# Mutating a nanobody against a plasmid stabilization protein

The site on this plasmid stabilization protein, from unclassified Ignavibacteria, mixes nonpolar, polar and charged side chains across helices and a strand. A binder must displace water from this uneven surface without leaving buried polar groups short of partners.

Target sequence: MKITILQPAQLEIIEAFEYYEYSTKGLGFQFLNEIDHSINLIKNFSDLWTKLNPKSKIRKCVVKKFPYCIYYSSGTHILTIIAVAHFHREPMYWKERIS

Starting binder, a 126-residue nanobody: QVQLVETGGGLVQPGGSLRLSCTASGFNLILYDTRWVRQAPGKGLEWLSGIEAFGGTATYADSVKGRFTISRDNAKNTLYLQMNSLQPDDTAVYFCAARLFKFFRADDDDDDNEYWGQGTQVTVSS

Numbering is sequential along each chain rather than following an antibody scheme, and CDR1, CDR2 and CDR3 are the binder's variable loops. All structures and binding effects are computed, and none has been tested experimentally. Each design is built from and compared with the current lead, initially the starting binder.

## 1. I to T at position 30

Introducing I to T at position 30, in CDR1, keeps predicted affinity about the same. Threonine is smaller and more polar, but neither version can be placed reliably on the target, so their contacts cannot be compared. The starting binder remains the lead.

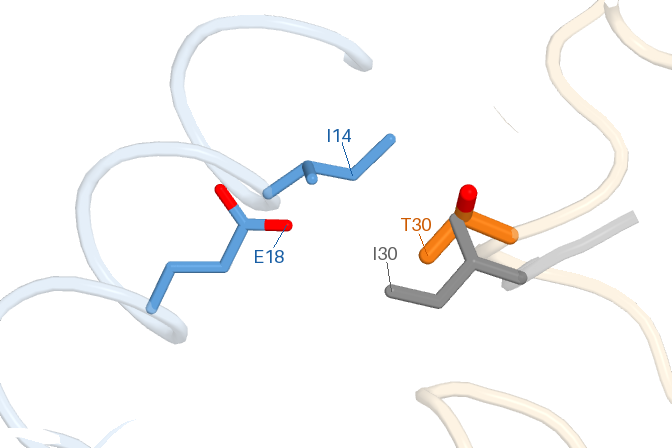
I to T at position 30, with the old side chain in gray, the new one in orange and target I14 and E18 in blue. Dashes in these pictures mark polar contacts in a single prediction; the description keeps to bonds found in a majority of the models.

## 2. F to Y at position 103

Should the binder carry F to Y at position 103, in CDR3, its affinity is expected to hold steady. The binding geometry is uncertain with or without the added hydroxyl, and the mutation is not retained.

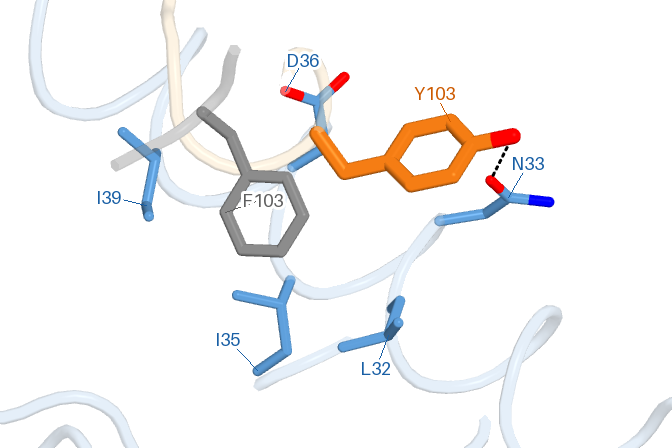
F to Y at position 103, with target L32, N33, I35, D36 and I39.

## 3. L to H at position 31

Under L to H at position 31, in CDR1, modeled binding is impaired. A polar ring replaces an aliphatic side chain, which may cost hydrophobic contact, although neither complex is defined well enough to confirm this. Leucine stays.

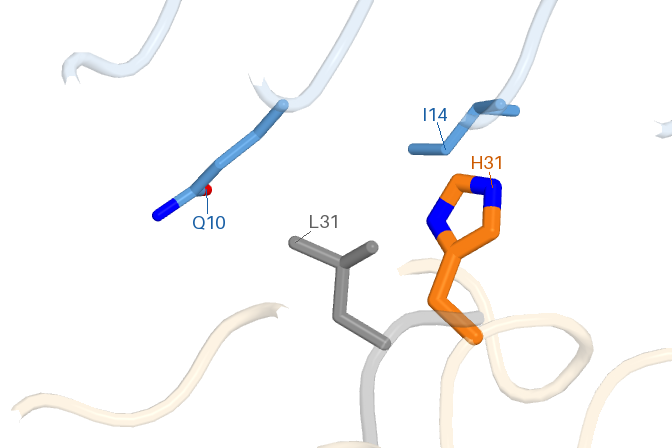
L to H at position 31, with target Q10 and I14.

## 4. N to Y at position 28

Introducing N to Y at position 28, in CDR1, raises predicted affinity. The previously uncertain complex now has a defined arrangement, in which binder Y28 lies against target Q7, Q10, L11 and I14 and forms a backbone hydrogen bond to Q10. A broad ring probably covers this helical face better than a small amide can. This design becomes the current lead.

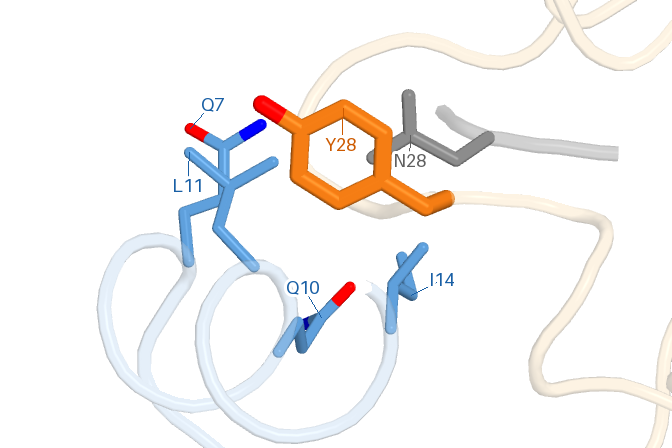
N to Y at position 28, with target Q7, Q10, L11 and I14.

## 5. G to D at position 56

Should the binder carry G to D at position 56, in CDR2, its affinity is predicted to rise. Neither residue holds a contact with the target. Elsewhere, binder F54 gains contact with target I14 and binder L100 with target I5, while binder F103 and F104 lose target N33 and I39, respectively. The benefit may be indirect, perhaps through restricting a flexible loop. D56 joins Y28 in the current lead.

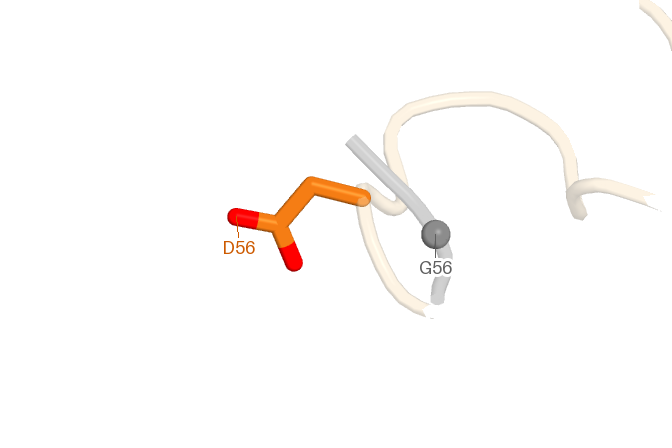
G to D at position 56, with no target residue close enough to draw.

## 6. G to D at position 26 and Y to G at position 28

Under G to D at position 26 and Y to G at position 28, modeled binding is severely impaired. In the lead, binder G26 grazes target Q7 and Q10 while Y28 covers the same helix; the variant has no reliable placement. Losing the ring is a plausible cause, but the two CDR1 mutations are not separated. Both are discarded.

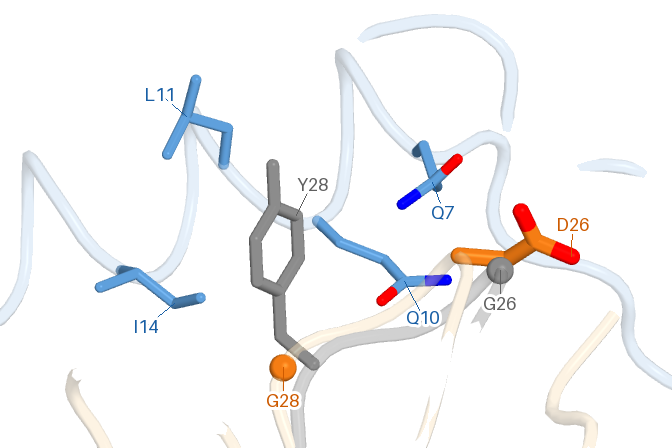
Y to G at position 28 and G to D at position 26, laid onto the earlier design's pose, with target Q7, Q10, L11 and I14.

## 7. F to L at position 54 and G to S at position 55

Introducing F to L at position 54 and G to S at position 55, both in CDR2, lowers predicted affinity sharply. Binder F54 spans target I14, F17, F29 and L32, whereas leucine reaches only F17 and L32. Position 55 has no persistent contact in either form, and several CDR3 contacts rearrange. Poorer coverage of the hydrophobic cluster may explain the loss, though serine could also disturb the loop. The lead is unchanged.

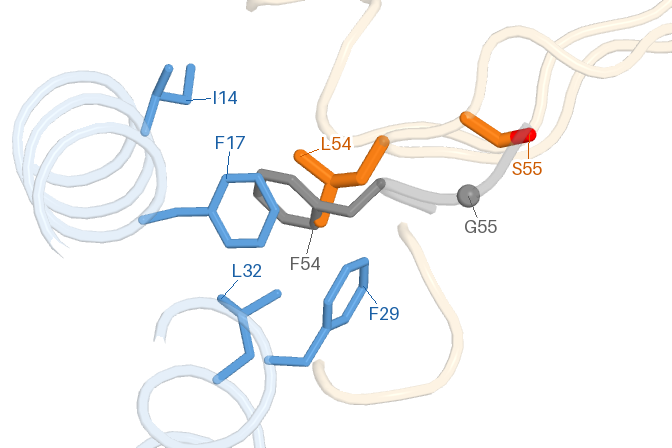
F to L at position 54 and G to S at position 55, with target I14, F17, F29 and L32.

## 8. D to S at position 107

Should the binder carry D to S at position 107, in CDR3, its affinity is expected to fall steeply. Aspartate forms a salt bridge with target K43, while neutral serine only brushes target M1. Binder F104 also replaces L100 against target I5. These contacts alone do not establish the cause of so large a loss. Aspartate stays.

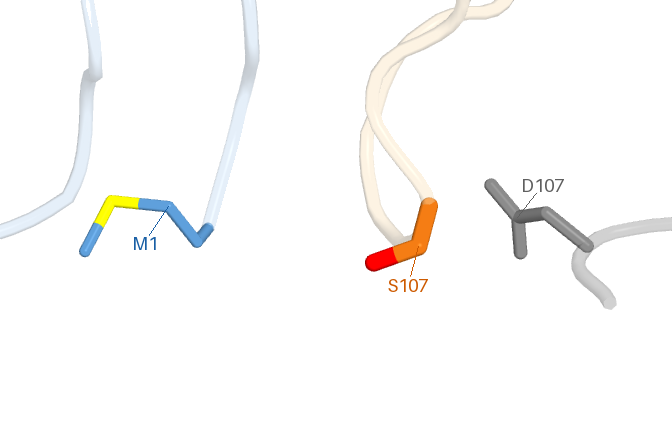
D to S at position 107, with the old binder laid onto the new pose and target M1 drawn.

## 9. Y to V at position 28

Under Y to V at position 28, predicted binding is greatly impaired. Valine still meets target Q7, Q10, L11 and I14 and keeps the backbone hydrogen bond, so the contact partners do not explain the result. A short, branched side chain may bury less of the same surface than a ring does. Tyrosine stays.

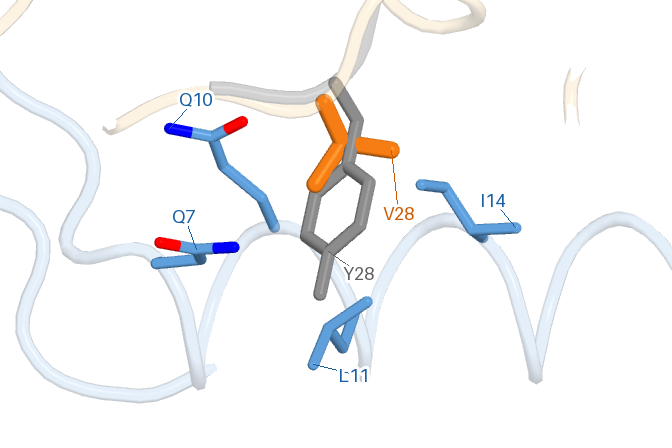
Y to V at position 28, with target Q7, Q10, L11 and I14.

## 10. D to Y at position 107

Introducing D to Y at position 107 leaves predicted affinity roughly unchanged. The salt bridge to target K43 disappears and tyrosine finds no lasting partner, but binder F101 gains contact with target D36 and binder N113 with target I3. These gains may compensate; in any case, losing the bridge cannot by itself explain design 8. The mutation is not adopted.

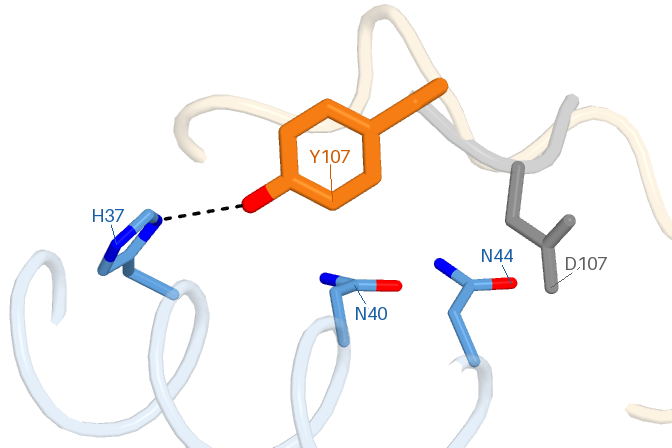
D to Y at position 107, with the old binder laid onto the new pose and target H37, N40 and N44 drawn.

## 11. Y to F at position 28 and E to R at position 52

Should the binder carry Y to F at position 28 and E to R at position 52, its computed affinity rises. Phenylalanine keeps tyrosine's contacts, including the backbone hydrogen bond, suggesting that the hydroxyl is dispensable. Position 52, in CDR2, reverses charge without steadily engaging the target in either form. Binder F101, F103 and N113 gain contacts with target D36, N33 and I3, respectively. Neither mutation can be credited alone, and both enter the current lead.

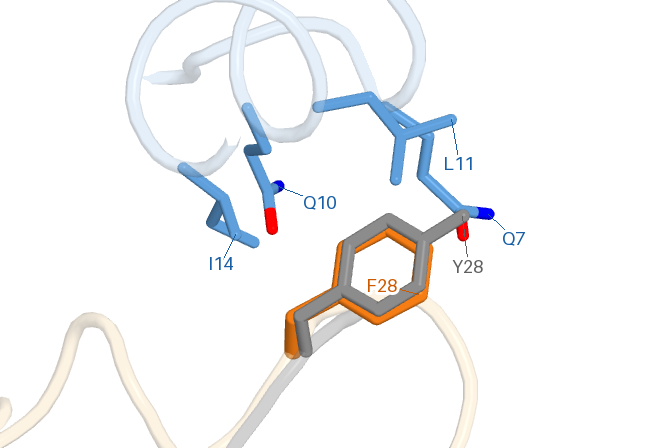
Y to F at position 28, with target Q7, Q10, L11 and I14.

## 12. I to R at position 30

Under I to R at position 30, modeled binding is preserved. Isoleucine rests against target I14, whereas arginine contacts target E18 and forms a salt bridge with it. The ion pair, which carries a desolvation cost, may merely offset the lost nonpolar contact. The lead keeps isoleucine.

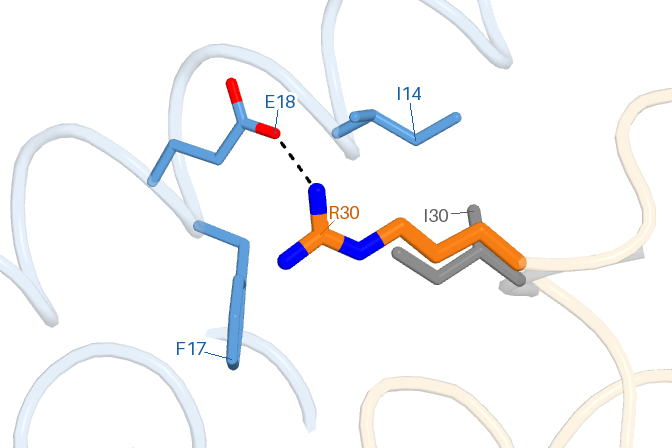
I to R at position 30, with target I14, F17 and E18.

## 13. F to L at position 101 and D to S at position 109

Introducing F to L at position 101 and D to S at position 109, both in CDR3, lowers predicted affinity. Binder F101 touches target L32, I35 and D36, but leucine retains only L32. Serine gives up the salt bridge from binder D109 to target K43. Either loss could be responsible, and neither mutation is kept.

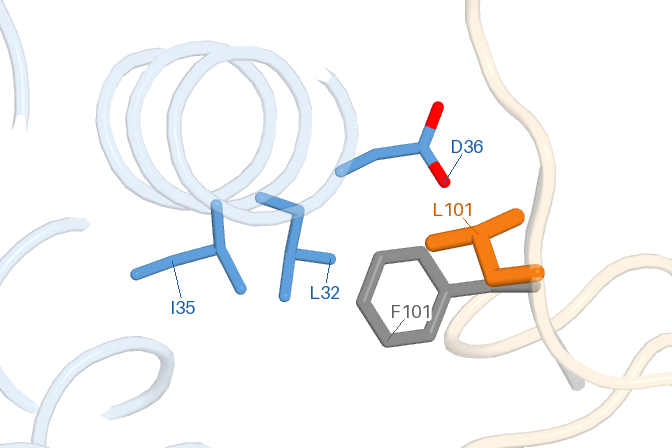
F to L at position 101, with target L32, I35 and D36.

## 14. A to D at position 106

Should the binder carry A to D at position 106, its affinity is expected to stay level. This CDR3 position makes no sustained target contact before or after, so the added charge probably remains in solvent. The lead is unchanged.

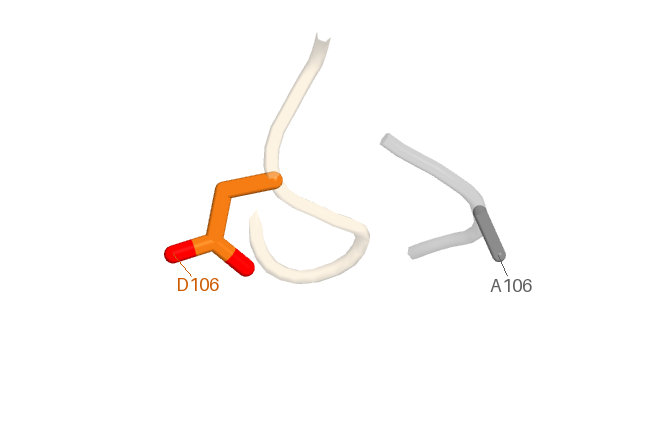
A to D at position 106, with the old binder laid onto the new pose and no target residue close enough to draw.

## 15. I to R at position 30 and F to P at position 103

Under I to R at position 30 and F to P at position 103, computed binding is impaired. Arginine pairs with target E18, this time retaining I14. Binder F103 contacts target L32, N33 and D36, with a backbone hydrogen bond to D36; proline touches only D36 and loses that bond. The binder shifts, with F104 gaining hydrophobic partners while F101 and N113 lose contacts. Because arginine alone is neutral in design 12, proline is the likelier cause. Both are discarded.

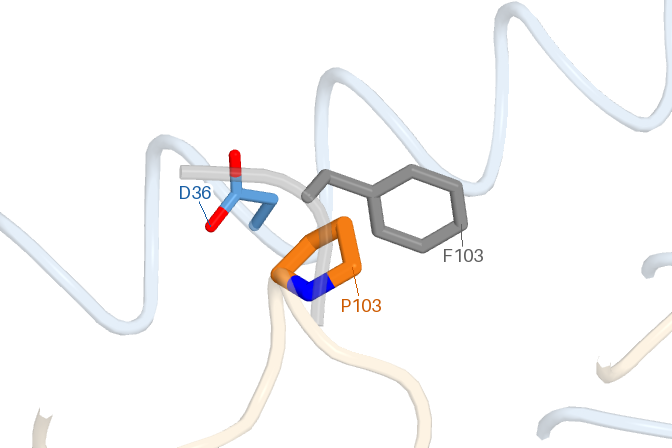
F to P at position 103, with the old binder laid onto the new pose and target D36 drawn.

## 16. K to E at position 102 and F to P at position 103

Introducing K to E at position 102 and F to P at position 103 lowers predicted affinity sharply. Proline, which has neither an aromatic ring nor a backbone NH, again loses target L32, N33 and the hydrogen bond to D36. Binder K102 makes glancing contact with target D36, whereas glutamate holds no contact. Repulsion between the two carboxylates may add to the penalty. The lead stands.

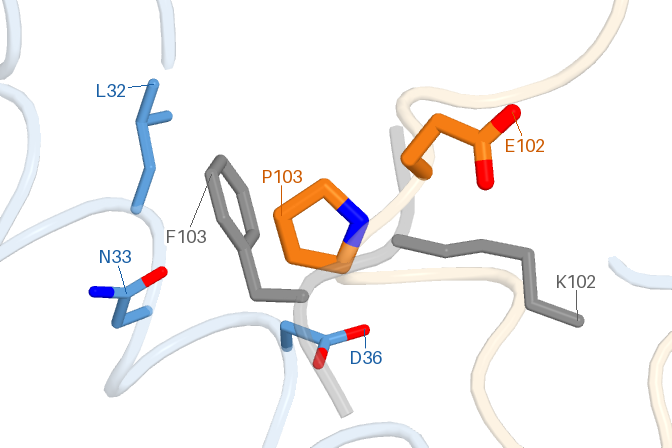
F to P at position 103 and K to E at position 102, with target L32, N33 and D36.

## 17. F to Y at position 103 and D to W at position 112

Should the binder carry F to Y at position 103 and D to W at position 112, both in CDR3, its affinity is predicted to fall. Tyrosine keeps target L32 and N33 and reaches F29, but loses D36 and its hydrogen bond. Position 112 trades target K2 for I3 and K43, and binder N113 loses its hydrogen bond to the target M1 backbone. The lost bonds may outweigh the new contacts, although neither mutation is isolated on this lead. Neither is kept.

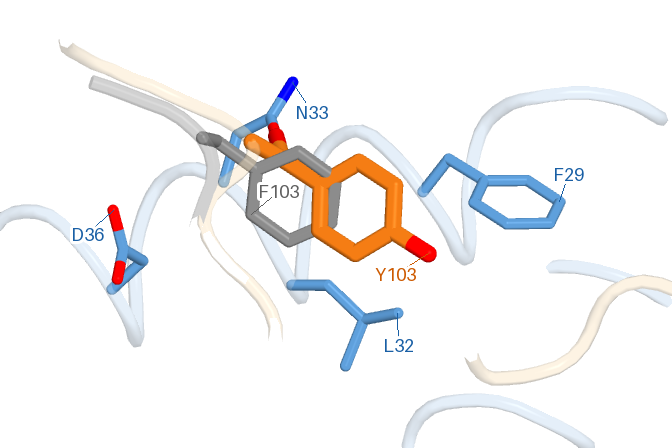
F to Y at position 103, with target F29, L32, N33 and D36.

## Final design and interface preferences

Design 11 is the best overall, with far stronger predicted binding than the starting binder. Its net mutations are N to F at position 28, E to R at position 52 and G to D at position 56.

Final sequence: QVQLVETGGGLVQPGGSLRLSCTASGFFLILYDTRWVRQAPGKGLEWLSGIRAFGDTATYADSVKGRFTISRDNAKNTLYLQMNSLQPDDTAVYFCAARLFKFFRADDDDDDNEYWGQGTQVTVSS

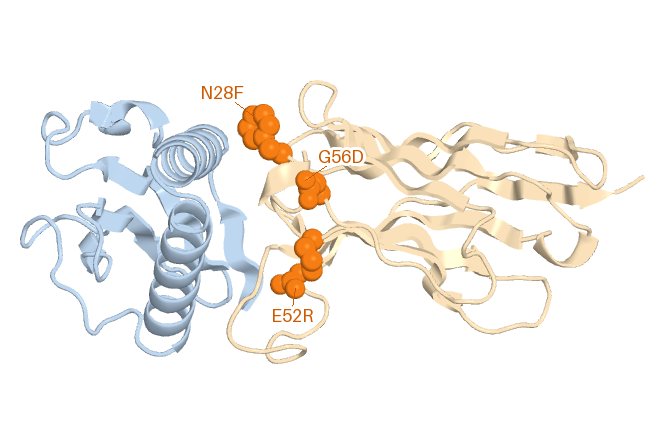
The final complex, with the target in pale blue, the binder in pale orange and side chains that differ from the start as orange spheres.

The predictions favor aromatic side chains against the target's helices. Binder F28 covers target Q7, Q10, L11 and I14, supported by binder I30 and L31. Binder F54 spans target I14, F17, F29 and L32, while binder F101 and F103 together cover target L32, N33, I35 and D36. Along the target strand, binder L100 meets target I5 and binder D112 meets target K2.

Polar interactions complete the modeled interface: a backbone hydrogen bond from binder F103 to target D36, hydrogen bonds from binder N113 to the backbone of target M1 and I3, and a salt bridge from binder D109 to target K43. Away from direct contact, binder D56 is favored, as is R52 in combination with F28.

The predictions tolerate arginine at binder position 30 and aspartate at 106, without gain. They disfavor valine at 28, histidine at 31 and serine at 107, although tyrosine at 107 is tolerated. On the less certain evidence of paired mutations, they also argue against glycine at 28, leucine at 54 or 101, and proline at 103.